# Mutational analysis of an antibody Fv against a bacterial CoA-binding domain-containing protein

Target sequence: MTSKKLIEEFLSEKNIAVVGVSGNRKKFGYVIYKELKSKGYNVYPVNPNATNVDGEKCYPSLLALSGKVETAILVITPFAAREVVKDAYIAGIKKIWMQQGSESEEAISYCKEVGIDVIHNECVLMFAEPAAFFHRAHRWVWGVVGKLPQ

Starting Fv: VH: EVQLVQSGAEVKKPGESLKISCKGSGYSNIVLFFGWVRQMPGKGLEWMGDIYLNVGDPTYSEKFKVQVTISADKSISTAYLQWSSLKASDTAMYYCARLELILPGGGSALLGYWGQGTLVTVSS VL: DIVMTQTPLSLSVTPGQPASISCRSSQSLLDDDGDQELHWYLQKPGQSPQLLIYKAKNLNSGVPDRFSGSGSGTDFTLKISRVEAEDVGVYYCSQTLEDPETFGQGTKVEIK

The site centres on a basic loop of the target, Ser22 to Lys27, and the following helix, which presents Phe28, Val31 and Glu35. Binder residues are marked VH or VL and numbered sequentially along each chain; unmarked residues belong to the target. In the starting Fv, acidic side chains from both chains pair with Arg25, Lys26 and Lys27, while VH covers the helix.

All structures and effects come from a predictive model, and no binding has been measured. Each step mutates the incumbent, the best design so far, and only a predicted improvement is carried forward.

## The helix and the edge of the basic loop

Step 1 combines VH Tyr52 to Phe, VH Asp57 to Glu, VH Leu103 to Asp and VH Ser108 to Gly, and the variant is predicted to bind about the same. Lacking the hydroxyl, VH Phe52 loses the hydrogen bond to Glu35 but still rests on Val31, while VH Glu57 keeps the salt bridge to Lys34. VH Asp103 leaves Gln100, where a new backbone hydrogen bond from VH Gly105 may compensate.

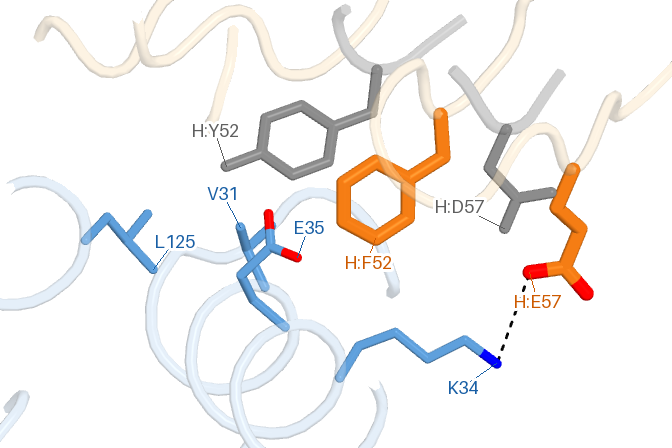
VH Tyr52 to Phe and VH Asp57 to Glu beside Val31, Lys34 and Glu35, with old side chains gray, new ones orange and target residues blue. Throughout, dashed lines are the polar contacts of just the one model drawn; a bond that most other predictions lack is treated as absent in the text.

Step 2, VH Phe33 to Ile, probably leaves recognition intact, per the model. Both side chains lie against Val31, suggesting that a large aliphatic group can replace the ring.

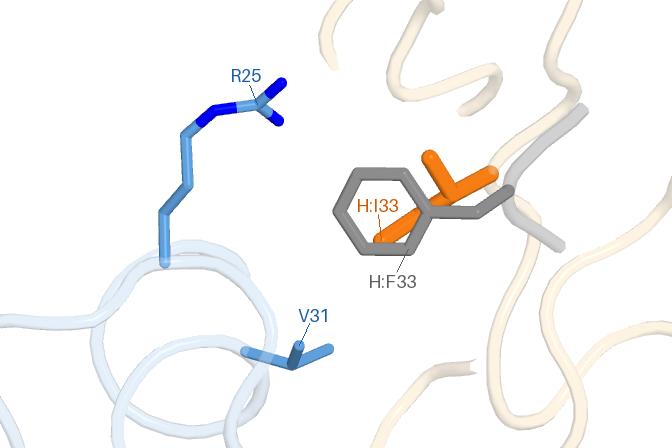
VH Phe33 to Ile, with Arg25 and Val31.

For step 3, VL Leu97 to Ile, computed binding is unaltered. Either isomer only grazes Asn24, so moving the branch changes little.

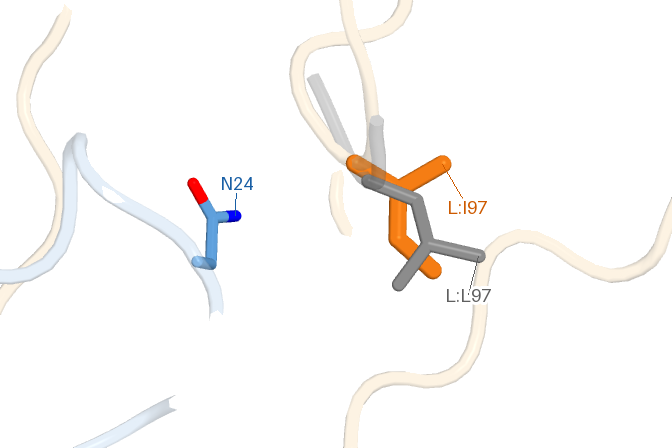
VL Leu97 to Ile, with Asn24.

## CDR-H3 and the neighbouring loops

Step 4, comprising VH Gly105 to Leu, VH Gly107 to Met, VH Ser108 to Gly and VL Asp31 to Ser, is likely a wash in the model. The pose shifts, VH Met107 loses the backbone hydrogen bond to Phe28, and VL Ser31 gives up a salt bridge to Lys27. The contacts do not explain why these losses are tolerated.

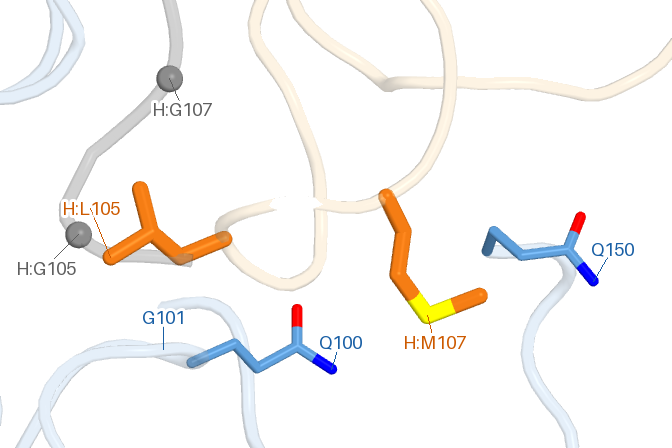
VH Gly107 to Met and VH Gly105 to Leu near Gln100 and Gly101, with the old binder laid onto the new pose.

Step 5 introduces VH Ile30 to Val, VH Leu103 to Arg, VH Gly105 to Asn and VH Ala109 to Met, and the predicted effect is neutral. The shorter VH Val30 keeps Met126 but releases Cys123 and Leu125. VH Met109 retains its contacts with Lys26 and also reaches Phe28, so lost and gained packing may cancel.

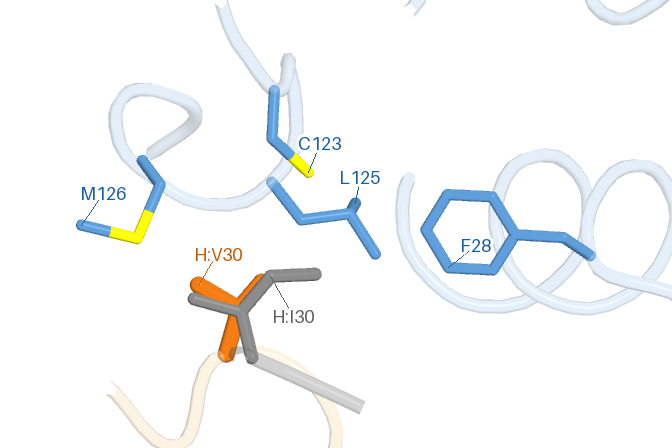
VH Ile30 to Val, with Phe28, Cys123, Leu125 and Met126.

Step 6 joins VH Leu103 to Ile, VH Gly107 to Leu, VL Leu97 to Phe and VL Glu101 to Gly: a worse predicted binder. VH Leu107 gains packing against Phe28 and Val75, but VH Ile103 largely withdraws from Gln100 and VL Gly101 loses the salt bridge to Lys26. The missing carboxylate is a plausible cause, although it is not tested alone and VL Asp99 now pairs with that lysine.

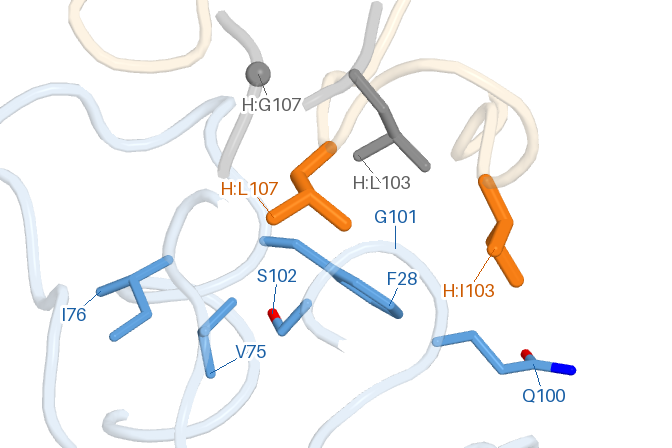
VH Gly107 to Leu and VH Leu103 to Ile, with Phe28, Val75 and Gln100.

## CDR-H2 and the polar side of the helix

With VH Asp57 to Glu alone, the step 7 variant is expected to bind about the same. The salt bridge to the flexible Lys34 side chain forms with either length of acid.

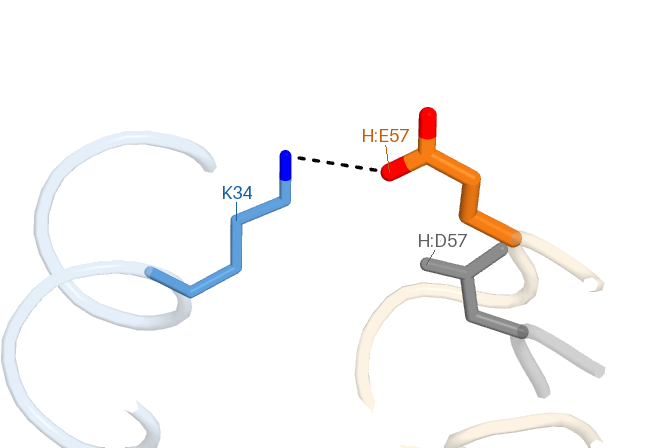
VH Asp57 to Glu, with Lys34.

Step 8, VH Val55 to His, probably enhances recognition according to the model, and this variant becomes the incumbent. The valine touches Ser38, whereas the histidine lies against Glu35 and hydrogen-bonds to it. A polar ring able to donate a hydrogen bond appears to suit this acidic patch, even though VH Val31 loses contact with Phe28.

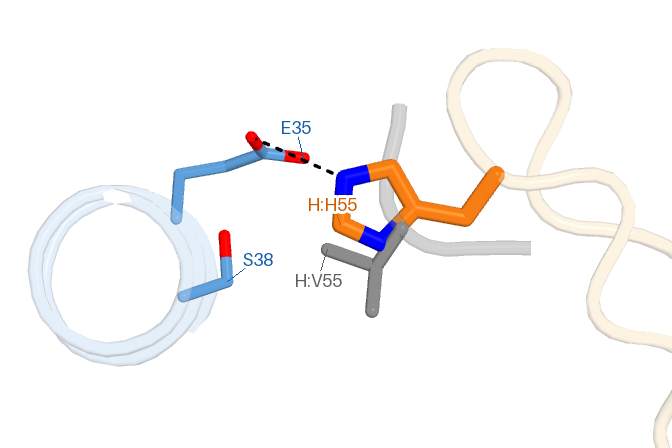
VH Val55 to His, with Glu35 and Ser38.

## The surface around Lys26 and Phe28

For step 9, VH Gly107 to Arg, computed binding is unchanged. The backbone hydrogen bond to Phe28 persists and the long side chain reaches Val75 and Ile76. That gain may be offset by VH Leu103 leaving Gln100.

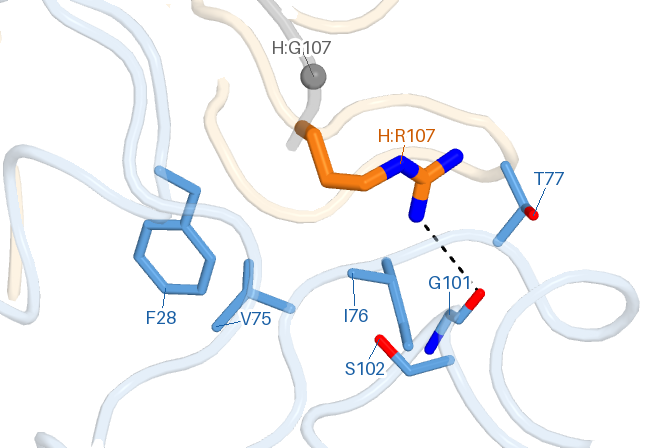
VH Gly107 to Arg, with Phe28, Val75 and Ile76.

Step 10, VH Phe33 to Val, is a predicted setback. The incumbent's ring touches Lys26 and Val31, while valine holds neither, and several contacts elsewhere lapse. Since isoleucine is tolerated in step 2, the position seems to need enough hydrophobic reach to meet Val31.

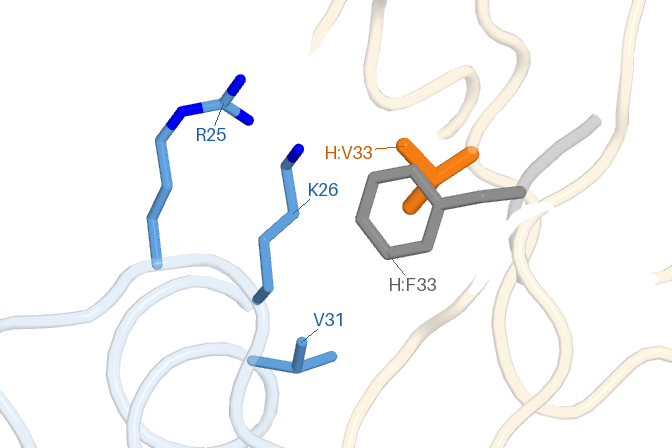
VH Phe33 to Val, with Arg25, Lys26 and Val31.

Step 11 combines VH Ser108 to Lys, VH Ala109 to Ser, VL Asp32 to Gly and VL Leu97 to Ile, and the modelled effect is negative. VL Gly32 loses hydrogen bonds to Ser22 and Gly23. The pose shifts, and the backbone hydrogen bonds from VH positions 107 and 109 to Phe28 and Lys26 both disappear. Either set of losses could contribute, as could a lysine placed near a basic loop.

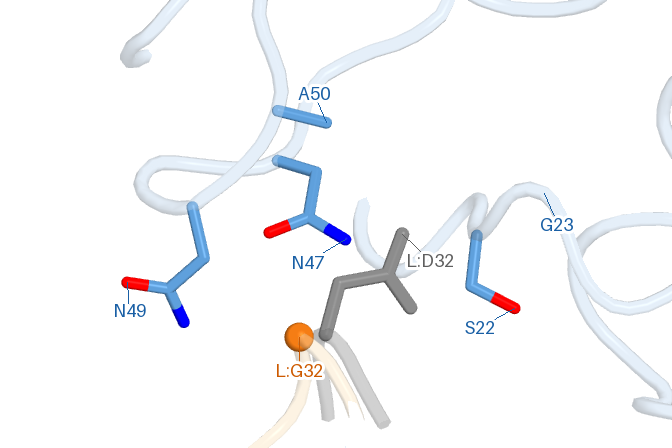
VL Asp32 to Gly, with Ser22, Gly23 and Asn49.

Step 12 is VH Leu99 to Asp: no predicted change in binding. A glancing contact with Lys26 becomes a salt bridge. That lysine already has acidic partners, so another may only just repay the cost of shedding its water.

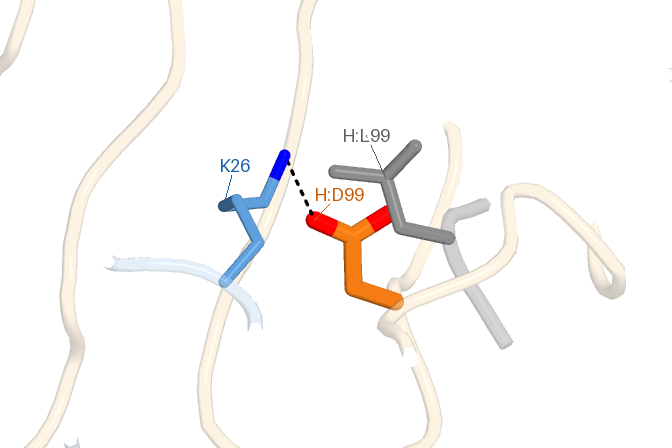
VH Leu99 to Asp, with Lys26.

Step 13 brings together VH Val31 to Ser, VH Gly107 to Arg, VH Ala109 to Phe and VH Leu110 to Ile. The variant is predicted to bind better and becomes the incumbent, retaining VH His55. VH Phe109 keeps the backbone hydrogen bond to Lys26 and extends its packing from that residue to Lys27, Phe28 and Val31, while VH Arg107 adds Ile76. In the shifted pose, VH Ser108 hydrogen-bonds to Lys27 and VL Asp99 pairs with Lys26.

The new ring, which can cover both lysine stems and hydrophobic helix residues, is a plausible contributor, since VH Arg107 alone is neutral and VH Ser31 and VH Ile110 make no lasting contact. No variant isolates it, however, so the gain belongs to the set.

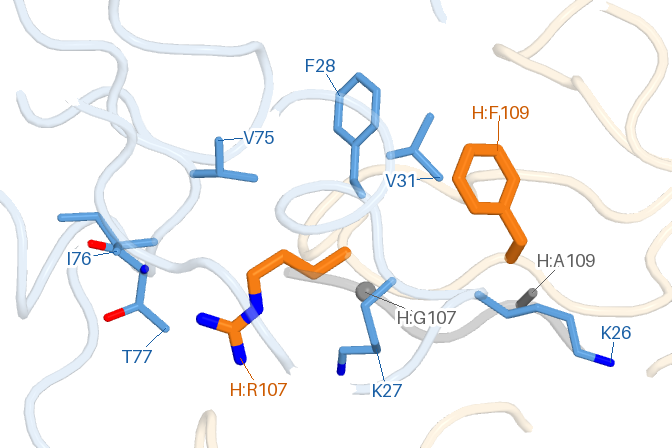
VH Gly107 to Arg and VH Ala109 to Phe, with Lys26, Lys27, Phe28, Val31 and Ile76.

## The loops around Asn24 and Lys27

Step 14, comprising VH Asn29 to Ser, VH Leu103 to Ser, VH Ser108 to Thr and VL Leu97 to Ile, probably leaves modelled recognition intact. VH Thr108 preserves the hydroxyl and the hydrogen bond to Lys27, and adds packing there. The pose shifts, VH Ser103 leaves Gln100 and VH His55 loses its hydrogen bond to Glu35, so neither contact seems indispensable in this background.

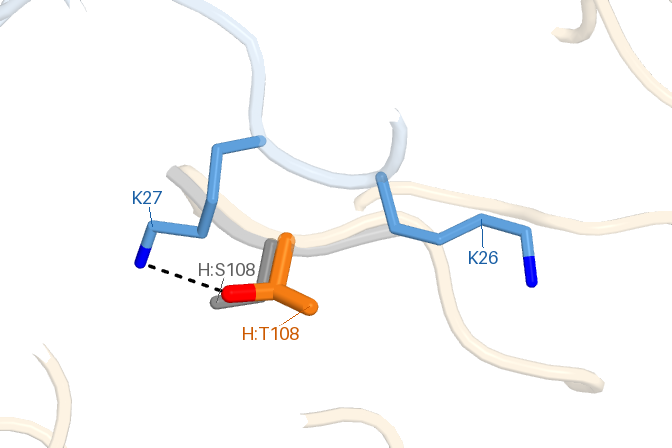
VH Ser108 to Thr, with Lys26 and Lys27.

For step 15, with VH Tyr27 to Phe, VH Arg107 to Phe, VL Asp33 to Trp and VL Glu37 to Asp, computed binding is weaker. VH Phe107 and VL Trp33 both pack broadly, but the tryptophan removes a salt bridge to Lys27, whereas VL Asp37 keeps one. The pose shifts, VH Phe27 leaves Gly143 and VL Asp32 releases Ser22. Added aromatic bulk apparently fails to make up for these losses, though no single mutation can be blamed.

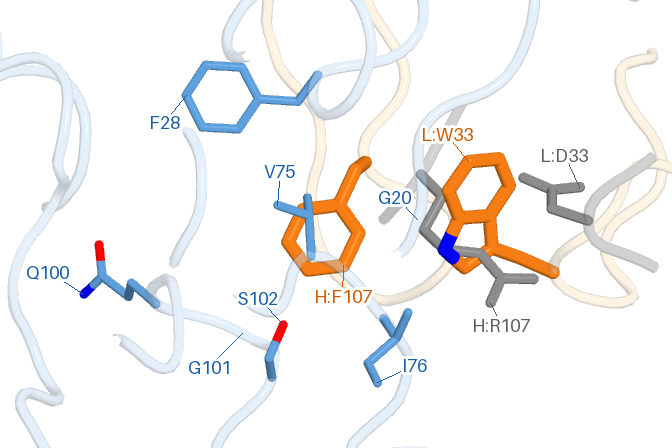
VH Arg107 to Phe and VL Asp33 to Trp, with Gly20, Phe28, Val75, Ile76 and Gly101.

Step 16, VL Leu97 to Ile on the current incumbent, is expected to be a wash. The hydrogen bond to Asn24 uses the binder's backbone and survives the change of side chain.

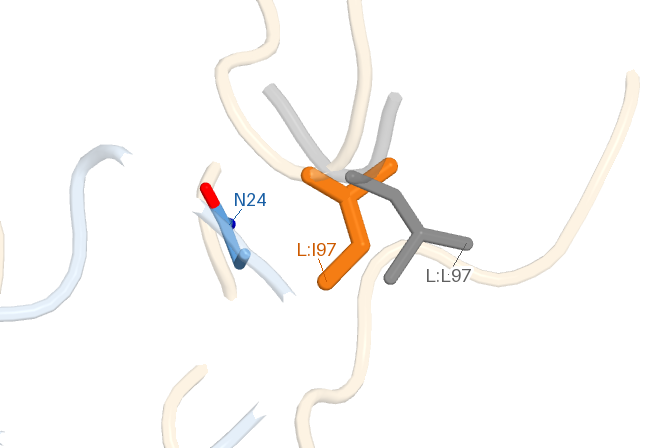
VL Leu97 to Ile, beside Asn24.

Step 17 is VH Ser108 to Pro, and the predicted effect on binding is strongly negative. The hydrogen bond to Lys27 disappears, the pose shifts and VH Leu103 leaves Gln100. Glycine also lacks a hydroxyl yet is tolerated in earlier combinations, so proline's rigid backbone and missing amide hydrogen probably add to the damage.

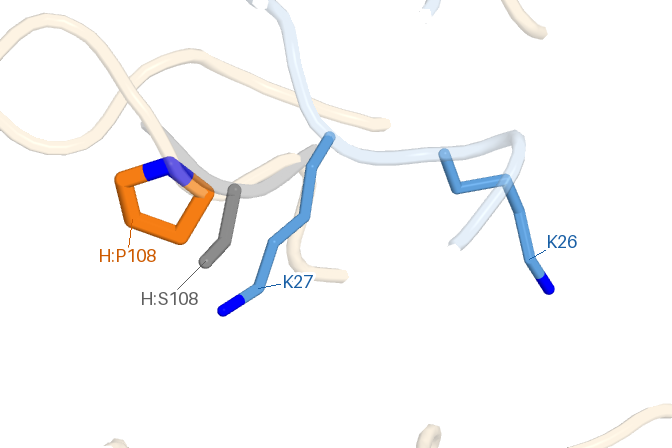
VH Ser108 to Pro, with Lys26 and Lys27.

## The interface as a whole

The best design is the step 13 variant: VH: EVQLVQSGAEVKKPGESLKISCKGSGYSNISLFFGWVRQMPGKGLEWMGDIYLNHGDPTYSEKFKVQVTISADKSISTAYLQWSSLKASDTAMYYCARLELILPGGRSFILGYWGQGTLVTVSS VL: DIVMTQTPLSLSVTPGQPASISCRSSQSLLDDDGDQELHWYLQKPGQSPQLLIYKAKNLNSGVPDRFSGSGSGTDFTLKISRVEAEDVGVYYCSQTLEDPETFGQGTKVEIK

It carries VH Ser31, VH His55, VH Arg107, VH Phe109 and VH Ile110, with VL unchanged. It is predicted to bind far better than the starting Fv, with moderate confidence in the modelled interface.

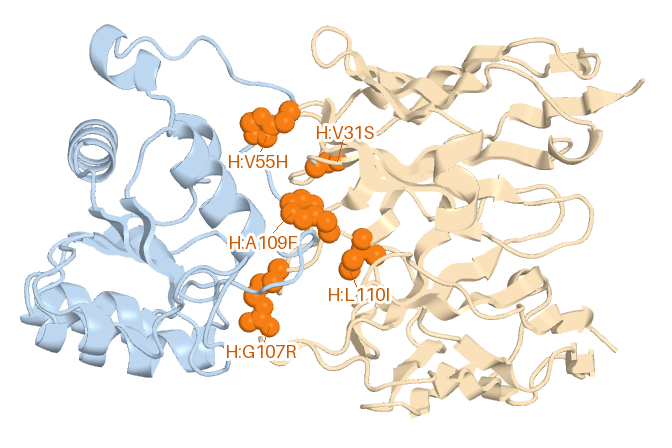
The final complex, with the target pale blue, the binder pale orange and side chains that differ from the start as orange spheres.

The predictions favor an acidic surface around the target's basic loop. VH Asp50, VL Asp99 and VL Glu101 serve the Arg25 and Lys26 pair, while VL Asp31, VL Asp33, VL Asp35 and VL Glu37 surround Lys27 and VL Asp32 holds Ser22 and Gly23. A further acid at VH position 99 brings no evident benefit.

Along the helix, they favor a large hydrophobic residue at VH position 33 and histidine at VH position 55, facing Glu35. In CDR-H3, the preferred combination has VH Arg107 and VH Phe109 bonded through their backbones to Phe28 and Lys26, with the ring spanning loop and helix and a serine or threonine between them. VH position 103 is comparatively permissive, and VH position 57 and VL position 97 accept conservative exchanges.

The predictions argue most clearly against proline at VH position 108 and against shrinking VH position 33 to valine. Less certainly, because the evidence comes from combined mutations, they also disfavor removing the acids at VL positions 32, 33 and 101.